Side chains at the interface of a minibinder and a helix-turn-helix regulator

The target, a helix-turn-helix transcriptional regulator from Enterobacterales, is represented by this sequence: MKISEKLRAIRKAEGLTQKKFCELSGLALSSLKNYEGGHKEPGLQIVKQVVNTPLFKKYTLWIMTDEIAPESGQISPVVAHSGPEETTSSHSGRKTG

The starting design is an 83-residue minibinder: MDPEEEFEILKDIVRILVRQILKGAASASVVKALLRIVKKLFKKLKKKMGDSERKEEVEEFLRDFEAEMREIIEKLEKKEKKK

The predicted pose of the binder on its target:
């Protein structure tokens, strides 16, 4: 997966517009548009800037290596989107209804 | 991209990653995996470096990083075994 595609996947998984993604990360909007439009690939400087953003730090391992460590809070957009497959709460009987 | 510039950027990204993993409820096994991954990333960087001068800086960083991570792993293993 190209870094440009990974950035787009992260943005979509967080439910962000391009403008909001740039506001949080400090990227120029024109740069992100070029990355997502396939006109330019982001370098490691851009990767560093994105992962230095608090909301996106959880994707750092995945961006760099395609690996995840969910037990340590490092996930991919697929894991963020899918969520844990199982569980209703293990809370005892606090159901409304 | 210039490998020396890449080295500086990769060090910064690793610093972010280490901080994030240790902030979470990190296990010894996850920190061991982090160490393996960082070694792999920097081995790739060393291959891009044709000049042995900069390879020595990468090797020094990796030695220091490994020592730091193994100290953390030891502390985590003690905590995990006490439980």
């Amino acid at each position: 997966m190209k870094i440009s595609e990974k950035l787009r996947a992260i943005r979509k998984a967080e439910g962000l517009t391009q403008k909001k993604f740039c506001e949080l990360s400090g990227l120029a909007l024109s740069s992100l548009k070029n990355y997502e439009g396939g006109h330019k690939e982001p370098g490691l400087q851009i990767v560093k800037q994105v992962v230095n953003t608090p909301l996106f730090k959880k994707y750092t391992l995945w961006i760099m290596t395609d690996e995840i460590a969910p037990e340590s809070g490092q996930i991919s957009p697929v894991v963020a989107h899918s969520g844990p497959e199982e569980t209703t709460s293990s809370h005892s009987g606090r159901k409304t209804g | 991209m210039d490998p020396e510039e890449e080295f500086e950027i990769l060090k910064d990204i690793v610093r972010i990653l280490v901080r994030q993993i240790l902030k979470g409820a990190a296990s010894a096994s996850v920190v061991k995996a982090l160490l393996r991954i960082v070694k792999k990333l920097f081995k790739k960087l060393k291959k891009k470096m044709g000049d042995s001068e900069r390879k020595e800086e990468v090797e020094e960083f990796l030695r220091d990083f490994e020592a730091e991570m193994r100290e953390i792993i030891e502390k985590l293993e003690k905590k995990e075994k006490k439980k």

Every structure and binding outcome here comes from computation rather than experiment.

The binder meets the site with two helices. Along helix 1, its Ile9, Ile13, Ile16 and Leu17 cover a largely helical target surface that includes Leu44, Lys48, Val51, Thr60, Leu61 and Met64, while its Asp12 forms a salt bridge with target Lys48. Helix 2 lies against the target's Leu61, Thr65 and the loop that follows. Each design is made from, and compared with, the best so far, called the reference. At first this is the starting design. All substitutions are in the binder.

If the M1S/I13P design were made, would it lose grip on the target? Yes, its predicted grip loosens greatly. In the reference, binder Met1 rests on target Leu44, and binder Ile13 lies against target Lys48 and Met64. After the substitutions, the binder cannot be placed reliably. Proline lacks the backbone hydrogen that a helix uses for bonding, so a distorted helix 1 is a plausible cause, though the serine's share is unknown.

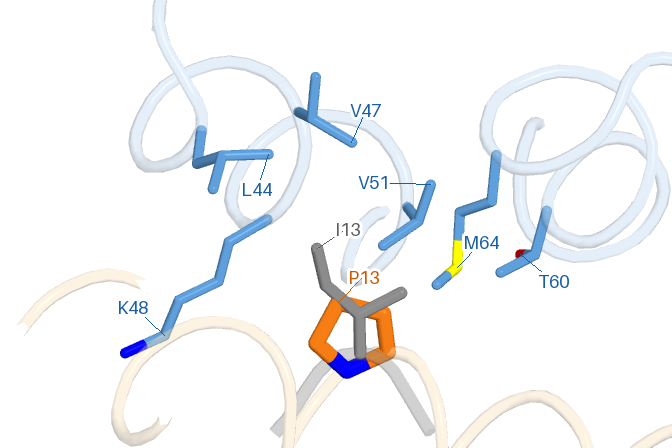
I13P near target Lys48 and Met64, with the old side chain in gray, the new one in orange and target residues in blue. Only one of the repeated predictions is pictured each time, with dashes for its possible hydrogen bonds; the text follows the consensus of the predictions, so the two can differ.

True or false: V30T/I37V would boost the binder's affinity? False; predicted affinity stays about level. Both positions are on helix 2. Binder Thr30 trades valine's packing against target Ala69 and Glu71 for a hydrogen bond to Glu71. Binder Val37, one carbon smaller than isoleucine, keeps target Thr65 but no longer reaches Leu61 or Glu67. A gain may offset a loss, or both changes may matter little. The reference is unchanged.

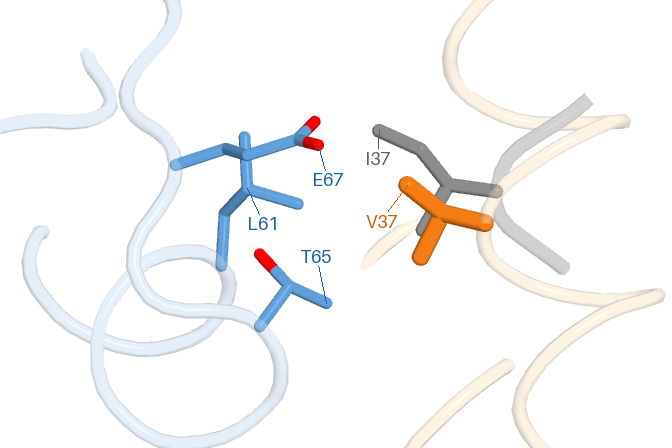
I37V beside target Leu61, Thr65 and Glu67.

Should I expect L10M to boost binding? No, expect essentially no change. At this helix 1 position, leucine and methionine both lean on target Leu44. They are hydrophobic and similar in size, which probably lets either do the job. Leucine stays.

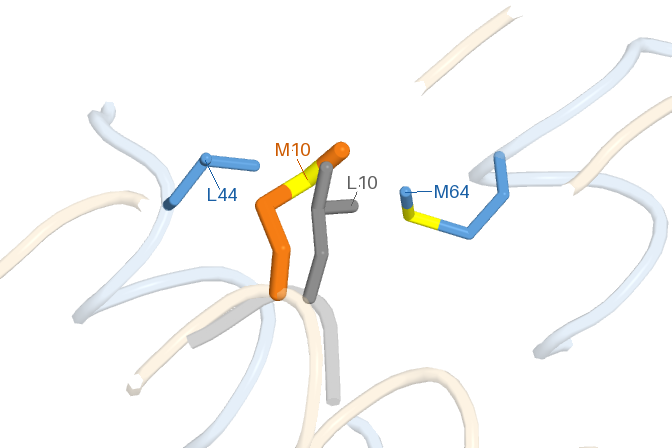
L10M with target Leu44 and Met64.

How does M1W/L17Q bind compared with the reference? It is predicted to bind more weakly. Binder Trp1 gives up methionine's contact with target Leu44. Binder Gln17 still meets target Thr60 and Leu61, and adds a hydrogen bond to the latter's backbone, but loses Gln74. Binder Ile21 and Val30 also part from target Ser72 and Glu71, respectively. A polar amide may be a poor replacement for leucine here, although this pair alone cannot assign the blame.

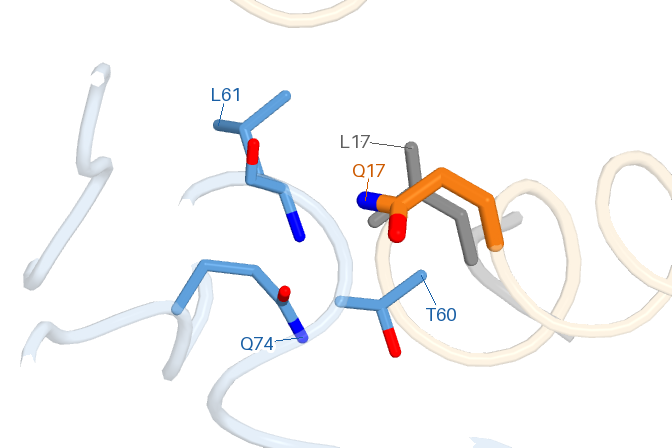
L17Q among target Thr60, Leu61 and Gln74.

It may be a basic question, but what does M1W alone do to affinity? It leaves the computed affinity about where it was. The tryptophan at the binder's tip again finds no lasting partner, while binder Leu41 picks up target Met64. The substitution is not kept, but it is informative: the terminal contact with target Leu44 looks dispensable, which points to L17Q as the cause of the previous decline.

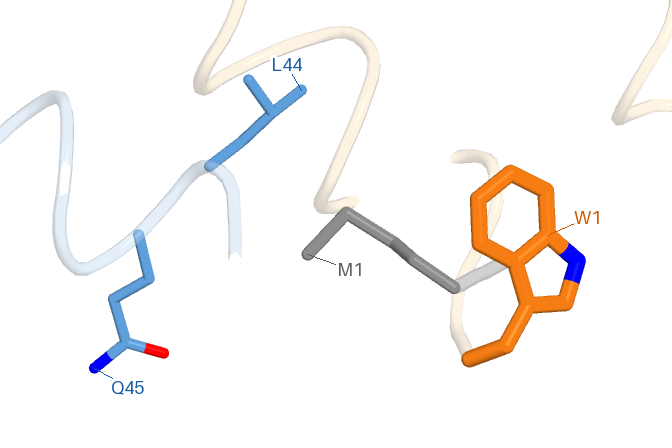
M1W with target Leu44 and Gln45.

Would D12G/L17V be worth keeping for binding purposes? No, modelled binding declines. Binder Gly12 has no side chain to pair with target Lys48, so the salt bridge disappears, and glycine also tends to destabilize helices. Binder Val17 holds target Thr60 and Leu61 but falls short of Gln74, a contact that glutamine also lost. Either substitution could account for the decline.

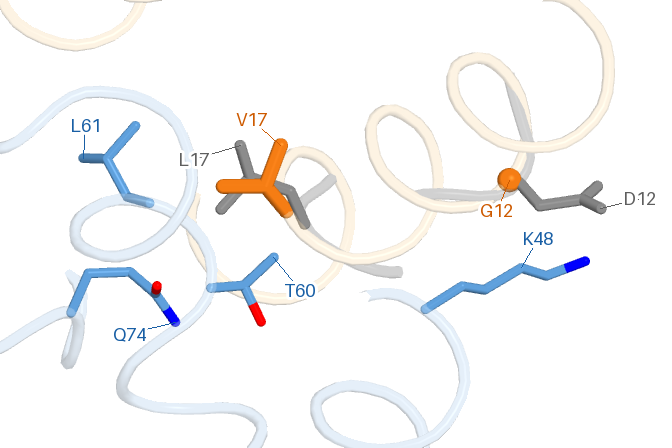
L17V and D12G with target Lys48, Thr60, Leu61 and Gln74.

If the G24K/E57A design were made, would it lose grip? No, its grip is predicted to tighten. In the loop after binder helix 1, Gly24 only grazes target Ser72, whereas Lys24 has a long side chain to lay against it. Binder position 57, on helix 3, has no persistent target contact as either residue, though alanine generally suits a helix. The added packing may help, but the two effects cannot be separated. This design becomes the reference.

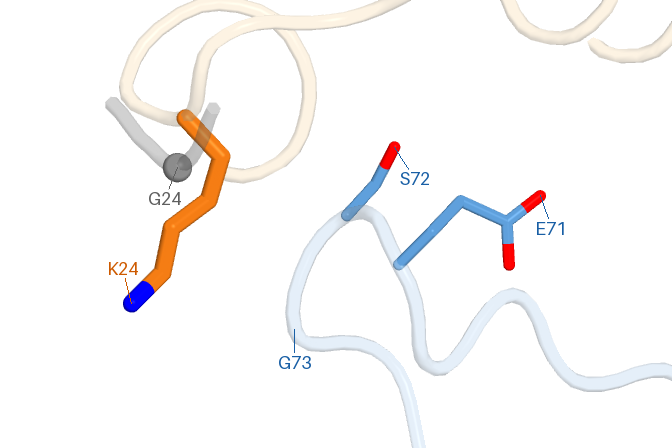
G24K beside target Glu71, Ser72 and Gly73.

Is it true that E6T/I13R would raise affinity? No, predicted affinity falls sharply. In the reference, binder Glu6 on helix 1 touches target Leu44, and binder Ile13 sits among target Val47, Lys48 and Met64. No dependable bound arrangement emerges for the new design. Arginine would bring a long, positive side chain into a mostly hydrophobic spot beside a lysine, making it the likelier culprit.

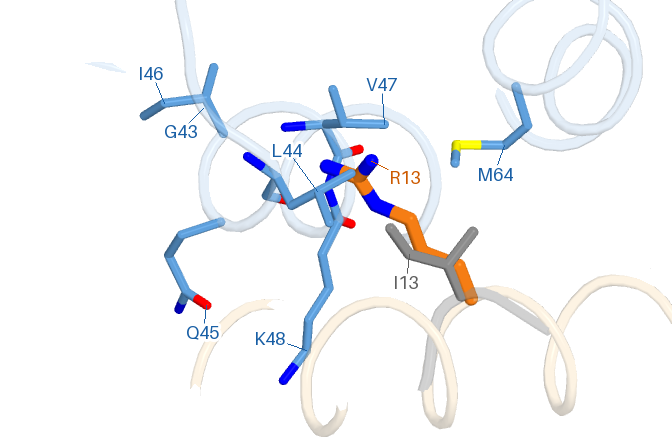
I13R laid onto the earlier design's pose, near target Val47, Lys48 and Met64.

Should I expect a boost from V30A/L41Q? No, expect a decline. On helix 2, binder Val30 rests against target Glu71, while the smaller Ala30 merely brushes Glu71 and Ser72. Binder Leu41 only skims target Met64 and Thr65 in this reference, and Gln41 keeps just the faint touch on Met64. These modest changes explain the result only in part; losing hydrophobic bulk might also loosen the binder's own fold.

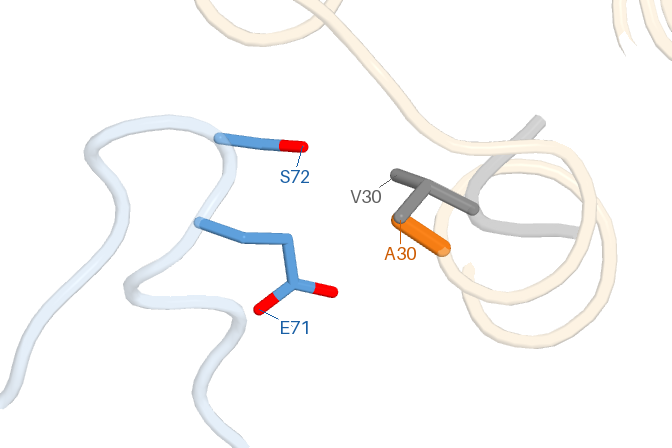
V30A next to target Glu71 and Ser72.

How does the A33Y design compare with the reference? It binds more tightly in the prediction. Binder Ala33, on helix 2, has no regular partner on the target. Tyrosine reaches across to the target's loop, packing against Glu67 and forming a hydrogen bond with it. A large ring tipped with a hydroxyl seems well suited to this polar edge of the site. As the only substitution, A33Y earns the credit, and it joins G24K/E57A in the reference.

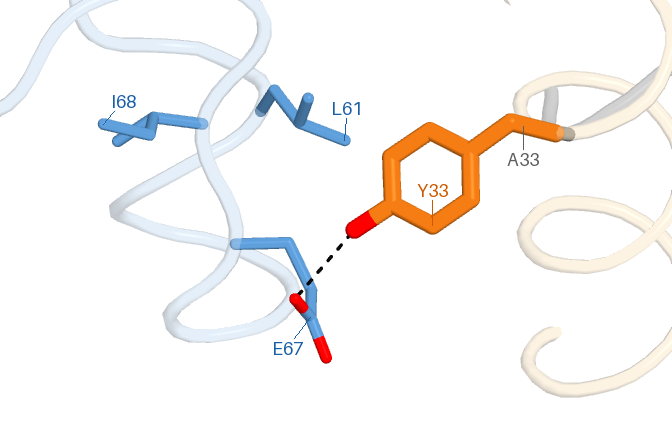
A33Y with target Leu61, Glu67 and Ile68.

What, put simply, does E5Q/L17K do to affinity? It greatly reduces the predicted affinity. Binder Glu5, on helix 1, has no stable contact to lose, but binder Leu17 lies against target Thr60, Leu61 and Gln74. With both replaced, the binder's placement becomes uncertain. The likely problem is the cost of burying a charge at position 17, consistent with the weaker designs carrying glutamine or valine there: the spot seems to favor both the length and the nonpolar character of leucine.

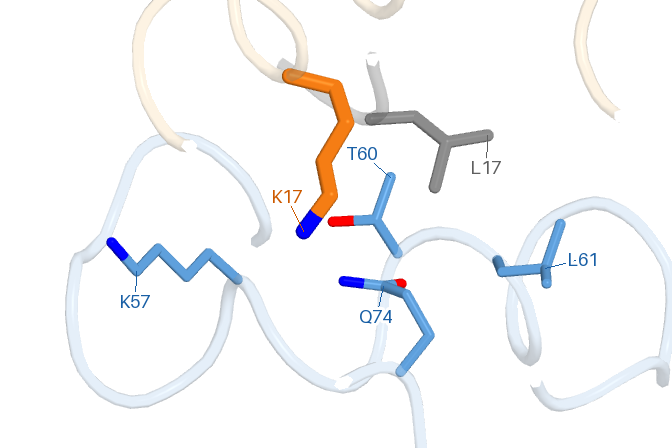
L17K near target Lys57, Thr60, Leu61 and Gln74.

If I13W/Q20L were adopted, would it be worth keeping? No, computed binding declines steeply. Binder Trp13 keeps target Met64 but leaves Val47 and Lys48 for Thr60 and Thr65, with a hydrogen bond to the Thr60 backbone. Further along helix 1, Leu20 retains glutamine's contact with target Lys57 and adds Thr60. Meanwhile binder Ile16 loses target Asn52 and Lys57. The bulky ring may gain its new contacts at the cost of unseating the helix.

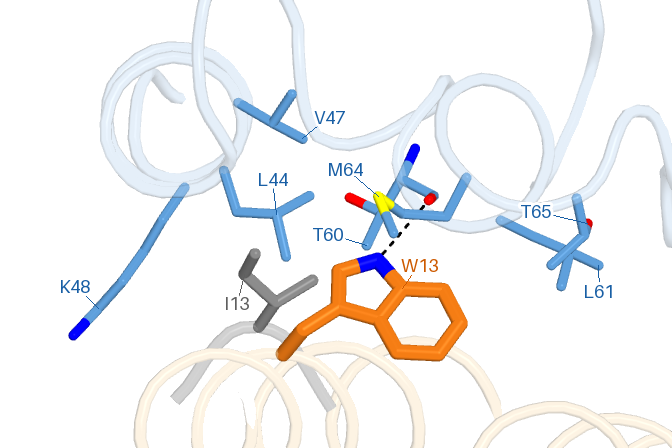
I13W among target Val47, Lys48, Thr60, Met64 and Thr65.

Would an I16L design lose grip on the target? No, its modelled grip stays about the same. Leucine at this helix 1 position keeps target Val51, Asn52 and Lys57 and adds Thr60, while binder Ile13 slips off target Val47. The position apparently accepts a differently branched hydrophobic side chain of the same size. The reference retains isoleucine.

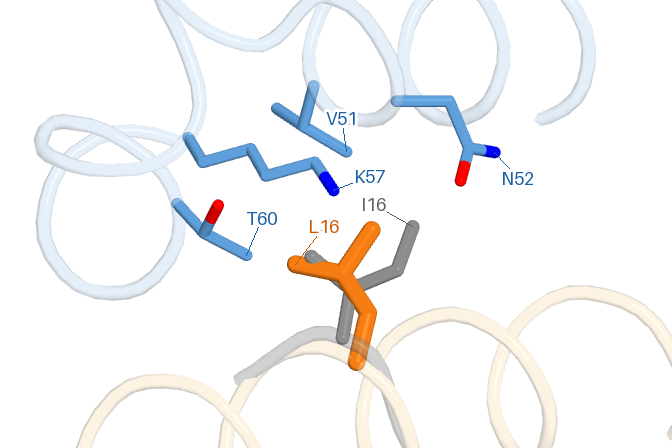
I16L with target Val51, Asn52, Lys57 and Thr60.

True or false: I9Q/I13Y would boost affinity? False; computed affinity goes far down. Binder Gln9 still lies against target Leu44 and Gln45, but replaces isoleucine's packing on Lys48 with a hydrogen bond. Binder Tyr13 behaves much like tryptophan, keeping target Met64, leaving Val47 and Lys48, and meeting Thr60 with a hydrogen bond to its backbone. Binder Leu10 gains target Leu44 and binder Gln20 bonds to target Thr60, yet binder Ile16 loses target Val51, Asn52 and Lys57. Extra hydrogen bonds do not appear to repay the disrupted packing.

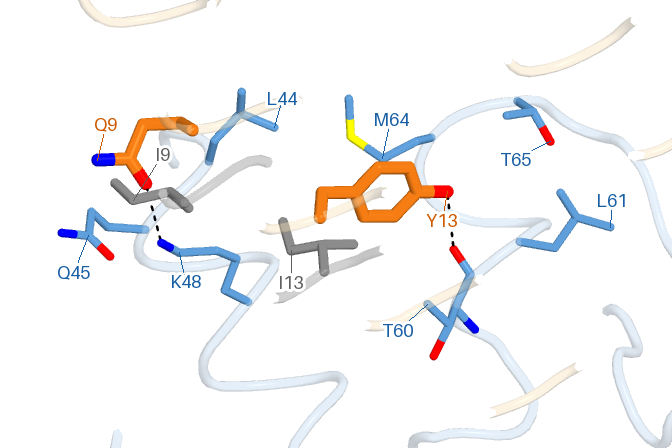
I13Y and I9Q with target Leu44, Gln45, Lys48, Thr60 and Met64.

Should I expect I13A/V30T to strengthen binding? No, expect a large decline. The reference has binder Ile13 on target Val47, Lys48 and Met64, and binder Val30 on target Glu71, whereas this design finds no convincing way to sit on the target. V30T was tolerated in an earlier pair, so suspicion falls on alanine, whose single methyl group probably leaves isoleucine's space underfilled.

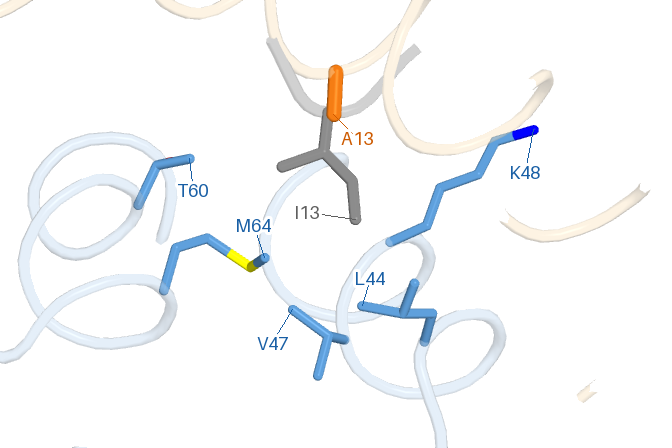
I13A superimposed on the earlier design's pose, beside target Val47, Lys48 and Met64.

How does E6L/I37R bind relative to the reference? It is predicted to bind far more weakly. Binder Leu6 touches target Leu44 as glutamate does. Binder Ile37 nestles against target Leu61 and Thr65, but Arg37 only grazes Met64 and Thr65. The hydrogen bond from binder Tyr33 to target Glu67 goes too, and binder Ile16 and Leu41 lose target Lys57 and Thr65, respectively. New contacts from binder Leu10 and Val30 do not rescue the design. A long, charged side chain probably keeps helix 2 from seating well, though it is not tested alone.

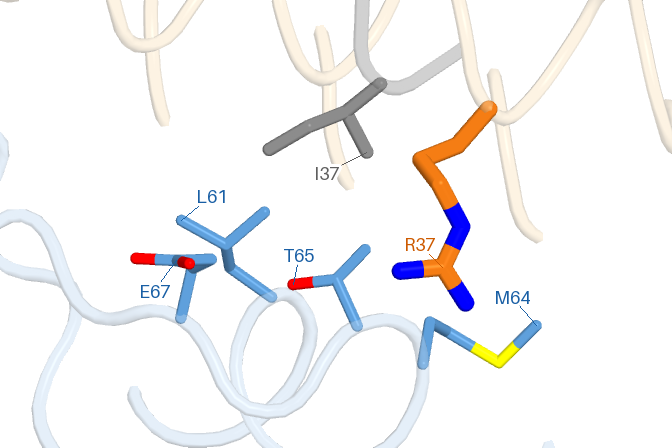
I37R near target Leu61, Met64, Thr65 and Glu67.

Forgive a simple question, but what does I13E/Q20R do to affinity? It lowers the expected affinity drastically. In the reference, these positions meet the target's Val47, Lys48 and Met64 patch and its Lys57, respectively; the new complex is too uncertain to read contacts from. Glutamate might seem a partner for target Lys48, but burying a carboxylate among nonpolar groups is costly. Binder Arg20 could also repel target Lys57.

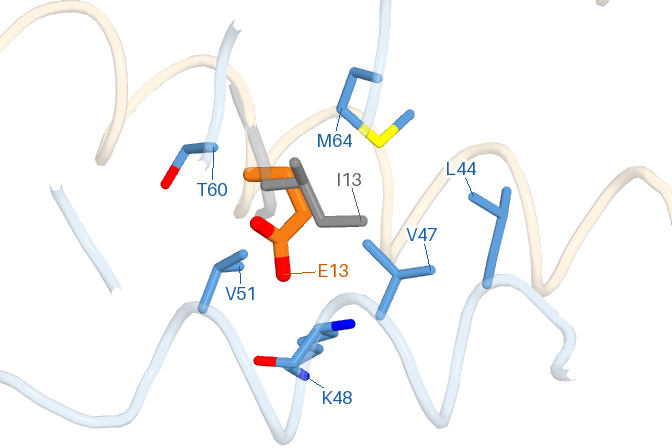
I13E placed on the earlier design's pose, with target Val47, Lys48, Val51 and Met64.

Would I13F be worth adopting for binding purposes? No, predicted binding declines severely. Binder Phe13 touches the same target residues as isoleucine, Val47, Lys48 and Met64, but binder Ile16 comes away from target Val51, Asn52 and Lys57. Binder Tyr33 gains contacts with target Ile68 and Ala69, which do not make up the loss. This lone substitution shows that being hydrophobic is not enough. All three aromatic replacements coincide with lost Ile16 contacts, suggesting that a ring props helix 1 away from the target.

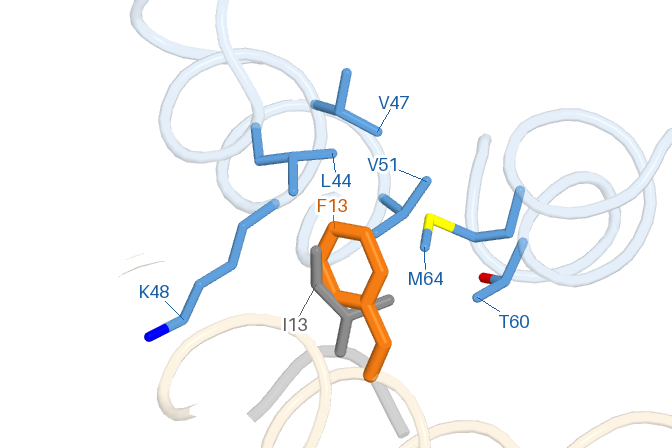
I13F among target Val47, Lys48, Val51 and Met64.

If the I21M/A25L design were made, would its grip loosen? No, it is expected to tighten. On helix 1, binder Met21 lies against target Ser72 and Gln74 just as isoleucine does, and binder loop position 25 has no settled target contact before or after. Binder Val30 and Tyr33 even lose their packing against target Glu71 and Glu67, respectively, although the tyrosine's hydrogen bond remains. The contacts do not explain the gain, and neither substitution can be singled out. Both are carried forward.

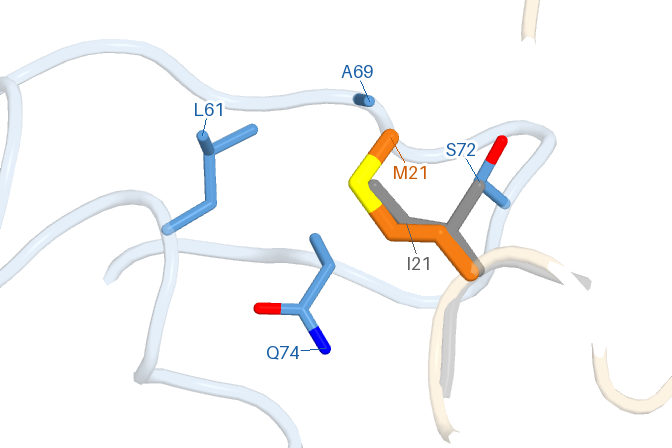
I21M with target Leu61, Ala69, Ser72 and Gln74.

The best design overall carries I21M/G24K/A25L/A33Y/E57A, has a confidently modelled interface and is predicted to bind far better than the starting design. Its sequence is: MDPEEEFEILKDIVRILVRQMLKKLASASVVKYLLRIVKKLFKKLKKKMGDSERKEAVEEFLRDFEAEMREIIEKLEKKEKKK

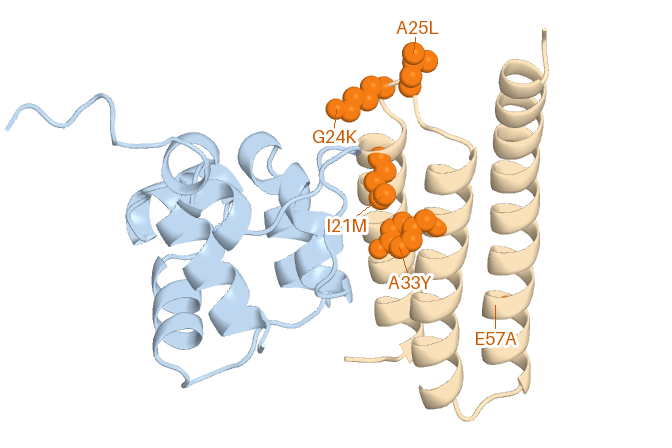
The whole final complex, with the target in pale blue, the binder in pale orange and the side chains that differ from the start as orange spheres.

What, then, does this target want from a binder? The predictions favor a row of well-fitted aliphatic side chains on helix 1. At its center is Ile13, against target Val47, Lys48 and Met64. Every design that replaces it fares far worse, although only phenylalanine is tried alone. Binder position 16 takes isoleucine or leucine against target Val51 and Asn52, and binder position 17 does best with leucine against target Thr60, Leu61 and Gln74. Binder Ile9 and Asp12 remain beside target Lys48, though their individual worth is untested.

On helix 2, the predictions favor isoleucine or valine at position 37, against target Thr65, and tyrosine at position 33, bonded to target Glu67. The pairs G24K/E57A and I21M/A25L also help, for less certain reasons, while binder positions 1 and 10 tolerate the changes tried. The predictions argue against proline, alanine or aromatic rings at binder position 13, against charges at 13, 17 or 37, and against gaining a hydrogen bond at the expense of the central packing.